# Mutations in a minibinder against a Halobacillus DUF5082 domain-containing protein

The target is a DUF5082 domain-containing protein from Halobacillus.

Target sequence: MSLLLSILKQDRYQKERELAELQDCQRELANLQDELIQQQSRVGEPELSPNTWHGARANEFNGSREDMTDAYRDISKTQMNRAQDEVEQKIGQIRQQLGYLGHQIAAERRRMEEEEEGA

Starting binder sequence: SIYAELLKEQGDLIEDIVEGIKKLSDDDDDEDEEEKEEILDNVKSKLKDLKKTLKRLKKHLKS

All structures here are predicted, and each effect on binding is a computed judgement of the modelled interface rather than a measurement.

1. Lys58Asn reduces predicted binding relative to the starting design, which remains the current lead. Lys58, in the binder's second helix, forms a salt bridge with the target's Glu35 and lies against Gln39. The variant cannot be placed on the target with confidence, so its contacts are unknown, but a short, neutral asparagine would be unable to keep the charge pairing.

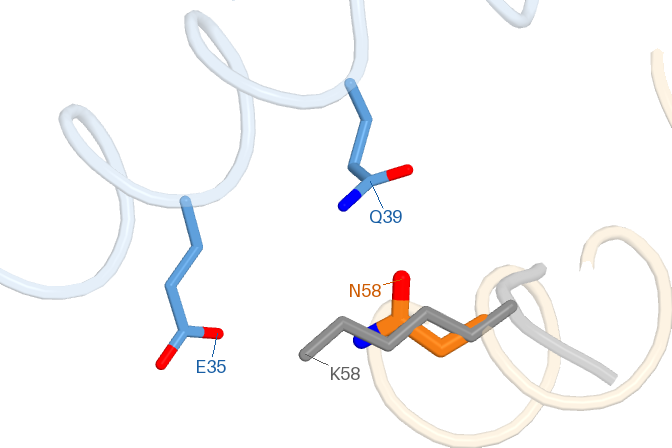
Lys58Asn beside the target's Glu35 and Gln39, with the old side chain in gray, the new one in orange and target residues in blue. Dashes in these pictures mark polar contacts in a single prediction; the description keeps to bonds found in a majority of the models.

2. With Lys22Asp + Leu24Lys + Leu47Arg, computed binding goes down sharply, and the variant is dropped. In the current lead's first helix, Lys22 rests on the target's Glu86 near the like-charged Arg82, while Leu24 contacts Lys90 and hydrogen-bonds to it through the backbone. Leu47, in the second helix, covers the target's Cys25 and Leu29. No reliable complex is predicted. Replacing hydrophobic leucines with charged residues is a plausible cause, though the three mutations cannot be separated.

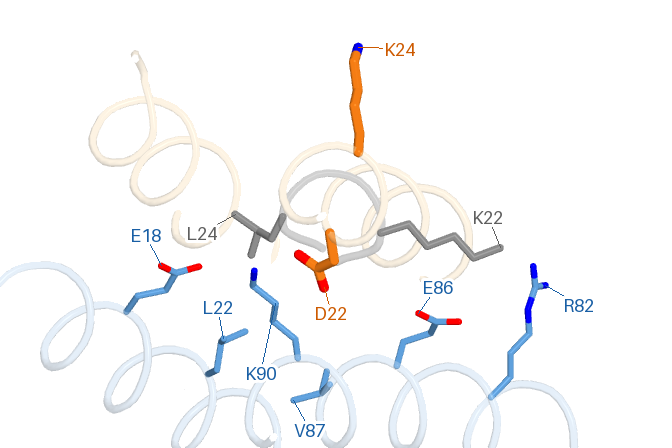
Leu24Lys and Lys22Asp, with the variant laid onto the earlier design's pose, near the target's Glu18, Leu22, Arg82, Glu86, Val87 and Lys90.

3. The Glu15Asp + Leu47Met + Leu57Phe variant is predicted to bind much more weakly and is not kept. The original residues make a salt bridge with the target's Arg82 (Glu15), cover Cys25 and Leu29 (Leu47), and lean on Tyr72 (Leu57). Each replacement keeps the chemical class but alters reach or shape, which may be enough to spoil the fit. The binding mode is too uncertain to show which matters.

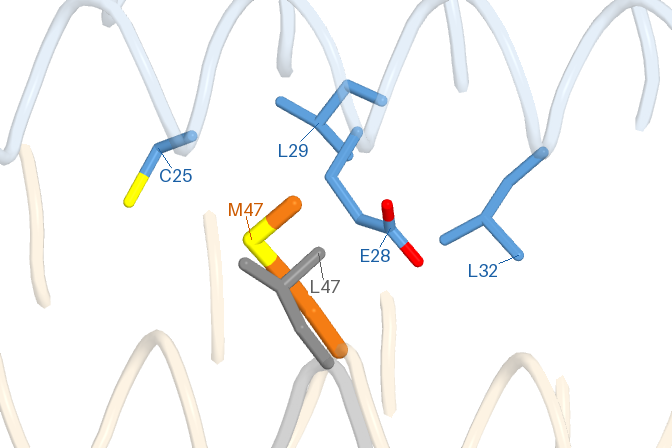
Leu47Met with the target's Cys25, Glu28, Leu29 and Leu32.

4. Leu54Tyr lowers computed binding, leaving the current lead in place. Leu54, in the second helix, sits against the target's Leu32 and Leu36. Tyrosine keeps these contacts and extends to Glu35, while the binder's Leu61 gains contact with Val43. The added contacts do not explain the decline; a large ring with a polar tip may simply fit this aliphatic patch less well.

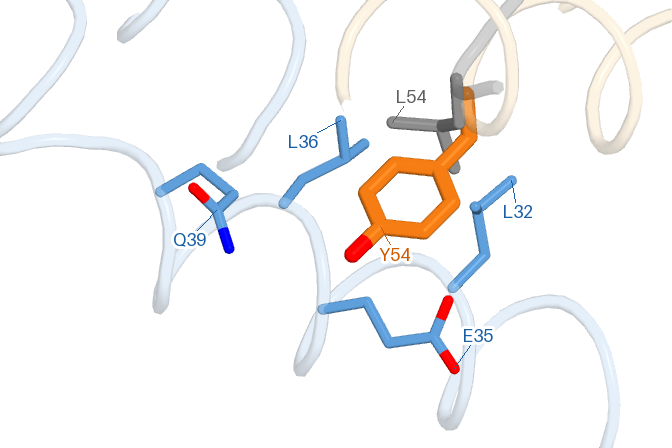
Leu54Tyr among the target's Leu32, Glu35, Leu36 and Gln39.

5. Leu7Phe improves predicted binding, and this variant becomes the current lead. Leu7, early in the first helix, reaches only the target's Tyr72, whereas phenylalanine also meets Val43 and Met68. The larger ring probably fills a hydrophobic hollow that leucine leaves partly empty. Elsewhere, the binder's Gln10 settles against the target's Ile75, and its Asp30 comes near the like-charged Asp11 of the target.

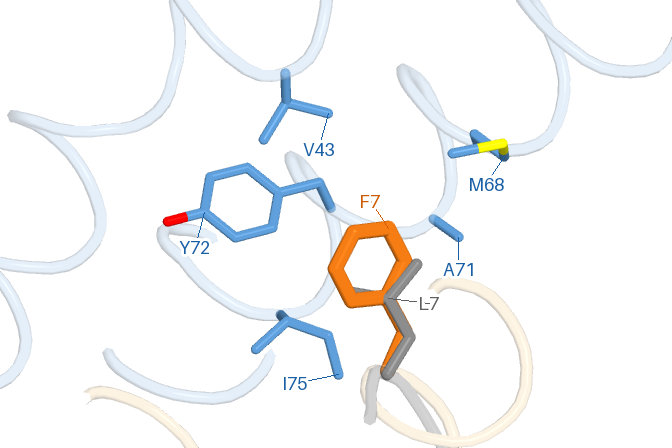
Leu7Phe surrounded by the target's Val43, Met68, Ala71, Tyr72 and Ile75.

6. Computed binding falls steeply with Lys58Arg, which is discarded. Arginine could in principle preserve the salt bridge to the target's Glu35 and the contact with Gln39, yet the variant has no dependable placement. Together with the asparagine result, this suggests that the site needs lysine's slender, flexible shape as well as its charge.

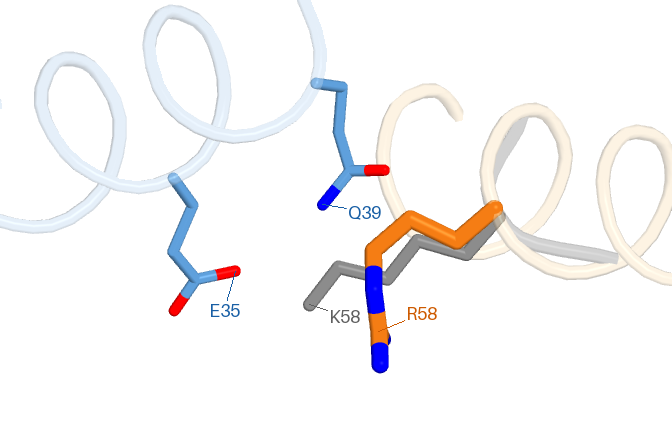
Lys58Arg, with the variant laid onto the earlier design's pose, beside the target's Glu35 and Gln39.

7. Leu57Phe, now on its own, is predicted to bind more weakly than the current lead and is set aside. Phenylalanine retains leucine's contact with the target's Tyr72 and adds Gln39 and Val43, and the binder's Asp30 moves away from the target's Asp11. Neither change accounts for the loss. Because the binder's Phe7 already lies against Val43 and Tyr72, a second ring may crowd the site.

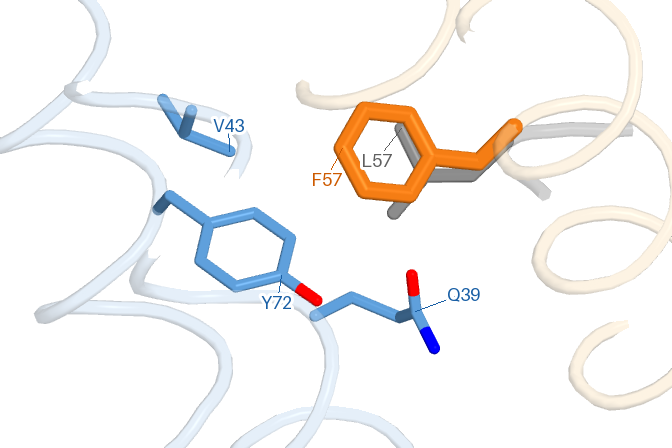
Leu57Phe with the target's Gln39, Val43 and Tyr72.

8. Leu47Lys greatly reduces predicted binding and is not carried forward. The variant's position on the target is unresolved. Leucine here covers the target's Cys25 and Leu29, and burying a charged amine against these nonpolar side chains is likely to be costly. The same cost may have contributed to the decline of the Leu47Arg combination.

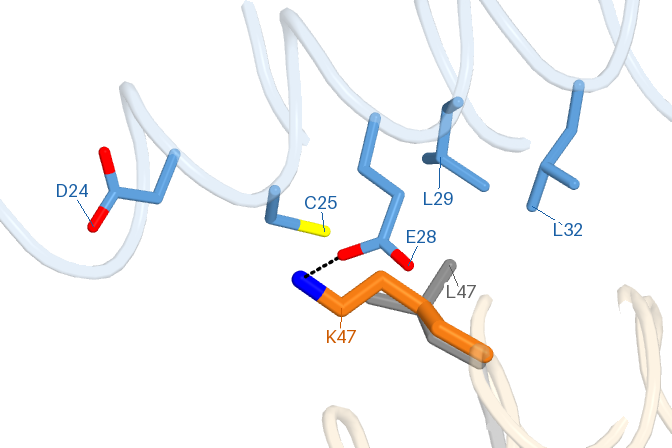
Leu47Lys near the target's Asp24, Cys25, Glu28, Leu29 and Leu32.

9. For Leu61Asp, computed binding goes down, so the current lead stands. Leu61, at the end of the second helix, lies along the target's Gln39 and Arg42 and makes a backbone hydrogen bond to Arg42. Aspartate still touches Arg42 and forms a salt bridge with it, but loses the hydrogen bond and the Gln39 contact. The binder's Gln10 and Leu57 also part from the target's Ile75 and Tyr72, respectively. The new charge pair apparently does not repay the lost packing.

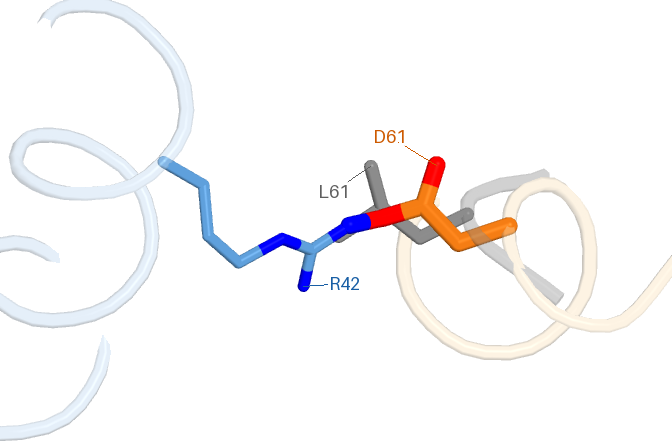
Leu61Asp and the target's Arg42, with the old binder laid onto the new pose.

10. The Val18Thr + Glu37Arg + His60Tyr variant is predicted to bind far more tightly, and it becomes the current lead with all three mutations. Val18, in the first helix, rests against the target's Arg82 and Ala83, while threonine only grazes these residues and Glu86. In the second helix, Glu37 forms a salt bridge with the target's Arg17, whereas Arg37 puts a like charge beside it. Neither residue at position 60 makes a lasting target contact, and the salt bridge from the binder's Glu15 to Arg82 disappears. These contacts do not explain the gain, and no single mutation can be credited.

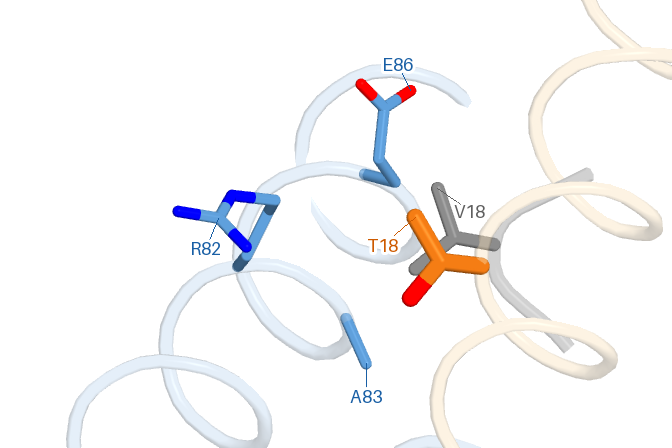
Val18Thr beside the target's Arg82, Ala83 and Glu86.

11. Ser25Thr leaves predicted binding essentially unchanged and is not adopted. Ser25, at the end of the first helix, brushes the target's Glu86, Lys90 and Gln93, and threonine lightly touches only the latter two. Such a peripheral position probably offers an extra methyl group little to do.

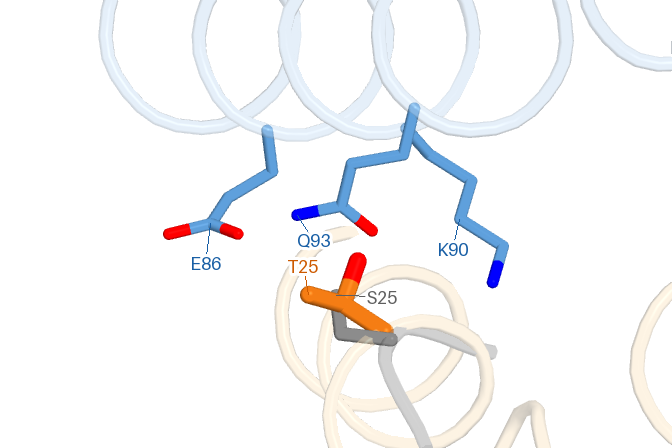
Ser25Thr near the target's Glu86, Lys90 and Gln93.

12. Tyr3Met + Gln10Met + Leu47Val brings a large drop in computed binding and is rejected. The binder shifts on the target, so that position 3 moves from Leu48 and Met68 to Glu21 and Cys25, and position 10 from Ile75 to Leu32. Position 47 leaves Cys25, Glu28 and Leu29 for Ala71 and Tyr72, and the binder's Leu57 loses Gln39. The original residues may together help to fix the binder's orientation, but their separate roles are unclear.

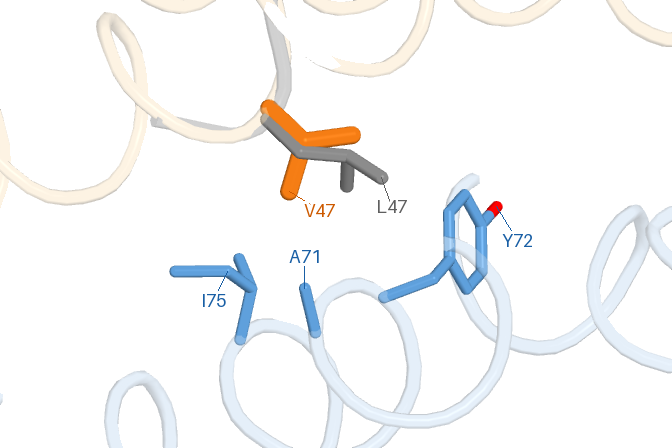
Leu47Val with the target's Ala71, Tyr72 and Ile75, the old binder being laid onto the new pose.

13. Predicted binding is strongly reduced by Leu24Trp + Glu33Asn + Lys44Arg, and the current lead is retained. In that design, Leu24 contacts and hydrogen-bonds to the target's Lys90, Glu33 lies against Gln14, and Lys44 forms a salt bridge with Glu21. The variant gives no trustworthy complex. Tryptophan may be too bulky for its site, but either of the other mutations could also be responsible.

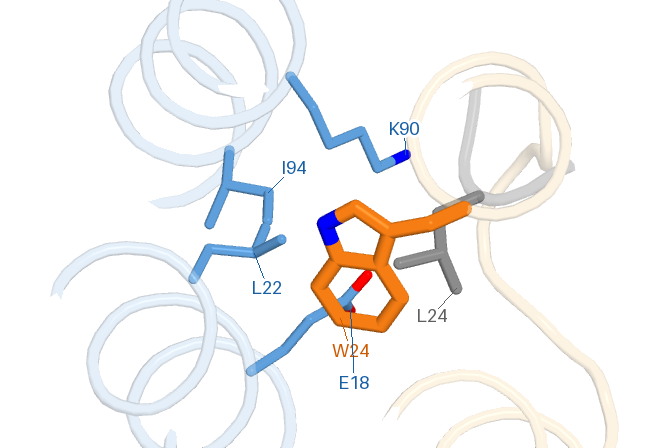
Leu24Trp, with the variant laid onto the earlier design's pose, near the target's Glu18, Leu22, Lys90 and Ile94.

14. With Gly11Gln, the binder is predicted to bind more weakly, and glycine stays. Gly11, in the first helix, only skims the target's Ile75 and Gln79, while glutamine presses against both. The fuller contact does not itself explain the loss, although the absence of a side chain may let the helix approach the target more comfortably.

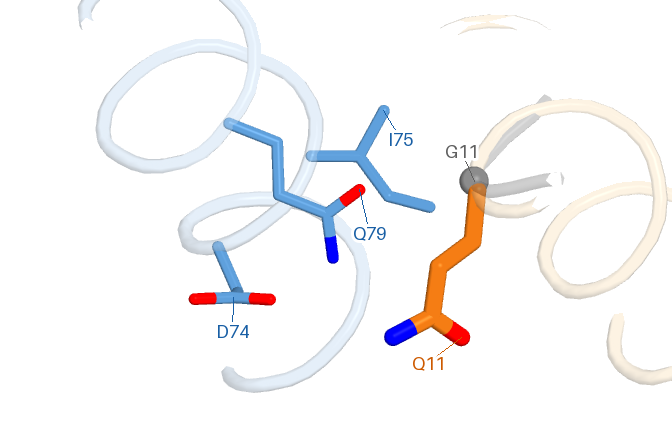
Gly11Gln facing the target's Asp74, Ile75 and Gln79.

15. Thr18Ser sends computed binding far down and is not kept. Threonine lightly touches the target's Arg82, Ala83 and Glu86; serine loses Glu86, and the binder's Glu33 comes close to the like-charged Glu18 of the target. These changes seem small for so large an effect. Since serine retains the hydroxyl, the result points to threonine's methyl group and branched shape.

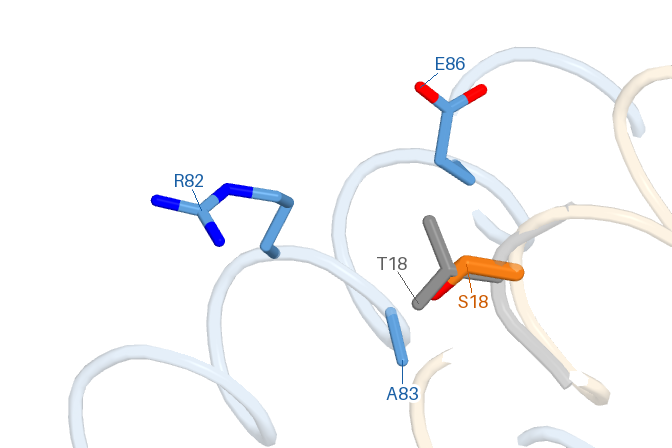
Thr18Ser beside the target's Arg82, Ala83 and Glu86.

16. Leu47Ile raises computed binding, making this variant the current lead. Isoleucine keeps leucine's contacts with the target's Cys25 and Leu29 but no longer meets Glu28. The binder's Ile17 now reaches Leu29 too, and its Asp28 gains a salt bridge with the target's Lys90, albeit near the like-charged Glu18. Isoleucine preserves size and hydrophobicity, and its different branching may let both helices seat better around Leu29.

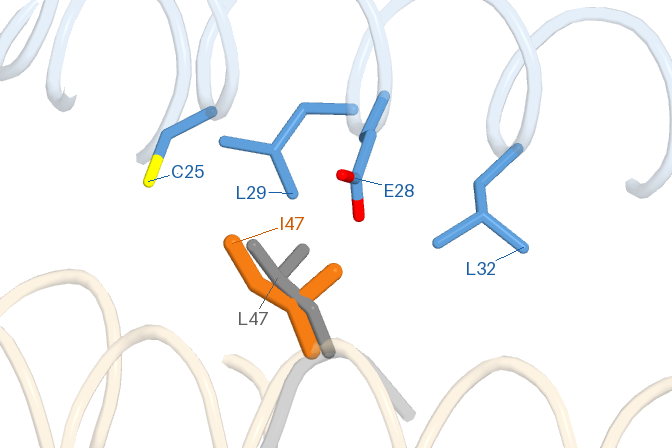
Leu47Ile with the target's Cys25, Glu28, Leu29 and Leu32.

The best design overall is this last variant, carrying Leu7Phe + Val18Thr + Glu37Arg + Leu47Ile + His60Tyr. Its interface is modelled with confidence, and it is predicted to bind far more tightly than the starting design.

Final binder sequence: SIYAELFKEQGDLIEDITEGIKKLSDDDDDEDEEEKREILDNVKSKIKDLKKTLKRLKKYLKS

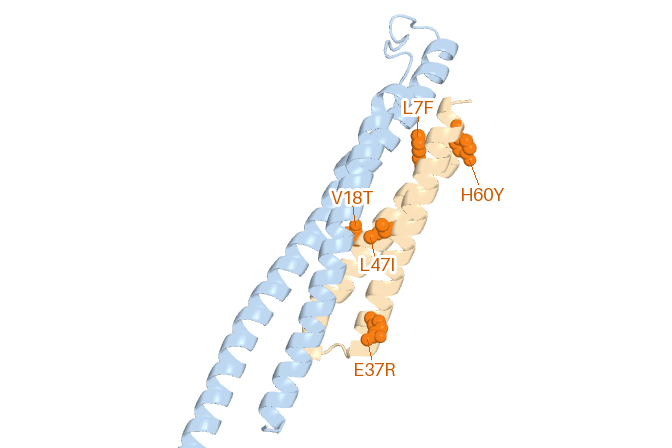
The whole final complex, with the target in pale blue, the binder in pale orange and the side chains that differ from the start as orange spheres.

Against this target, the predictions favor closely fitted hydrophobic side chains on both binder helices. The first helix is best served by phenylalanine at position 7, against the target's Val43, Met68, Tyr72 and Ile75, with glycine at 11 and threonine rather than serine at 18. Its Ile14, Ile21 and Leu24 continue the interface toward the target's Lys90, although none was varied alone. The second helix does best with isoleucine at 47, over the target's Cys25 and Leu29, and leucines at 54, 57 and 61. Lysine is preferred at 58, paired with the target's Glu35, while the binder's Lys44 and Lys51 form salt bridges with the target's Glu21 and Glu28. Arg37 and Tyr60 belong to the favored design, but their individual value is unknown.

The predictions argue against lysine at binder position 47, aspartate at 61, aromatic rings at 54 or 57, and asparagine or arginine at 58. Extra contacts or a new salt bridge do not reliably improve computed binding here, and even conservative substitutions can change it greatly.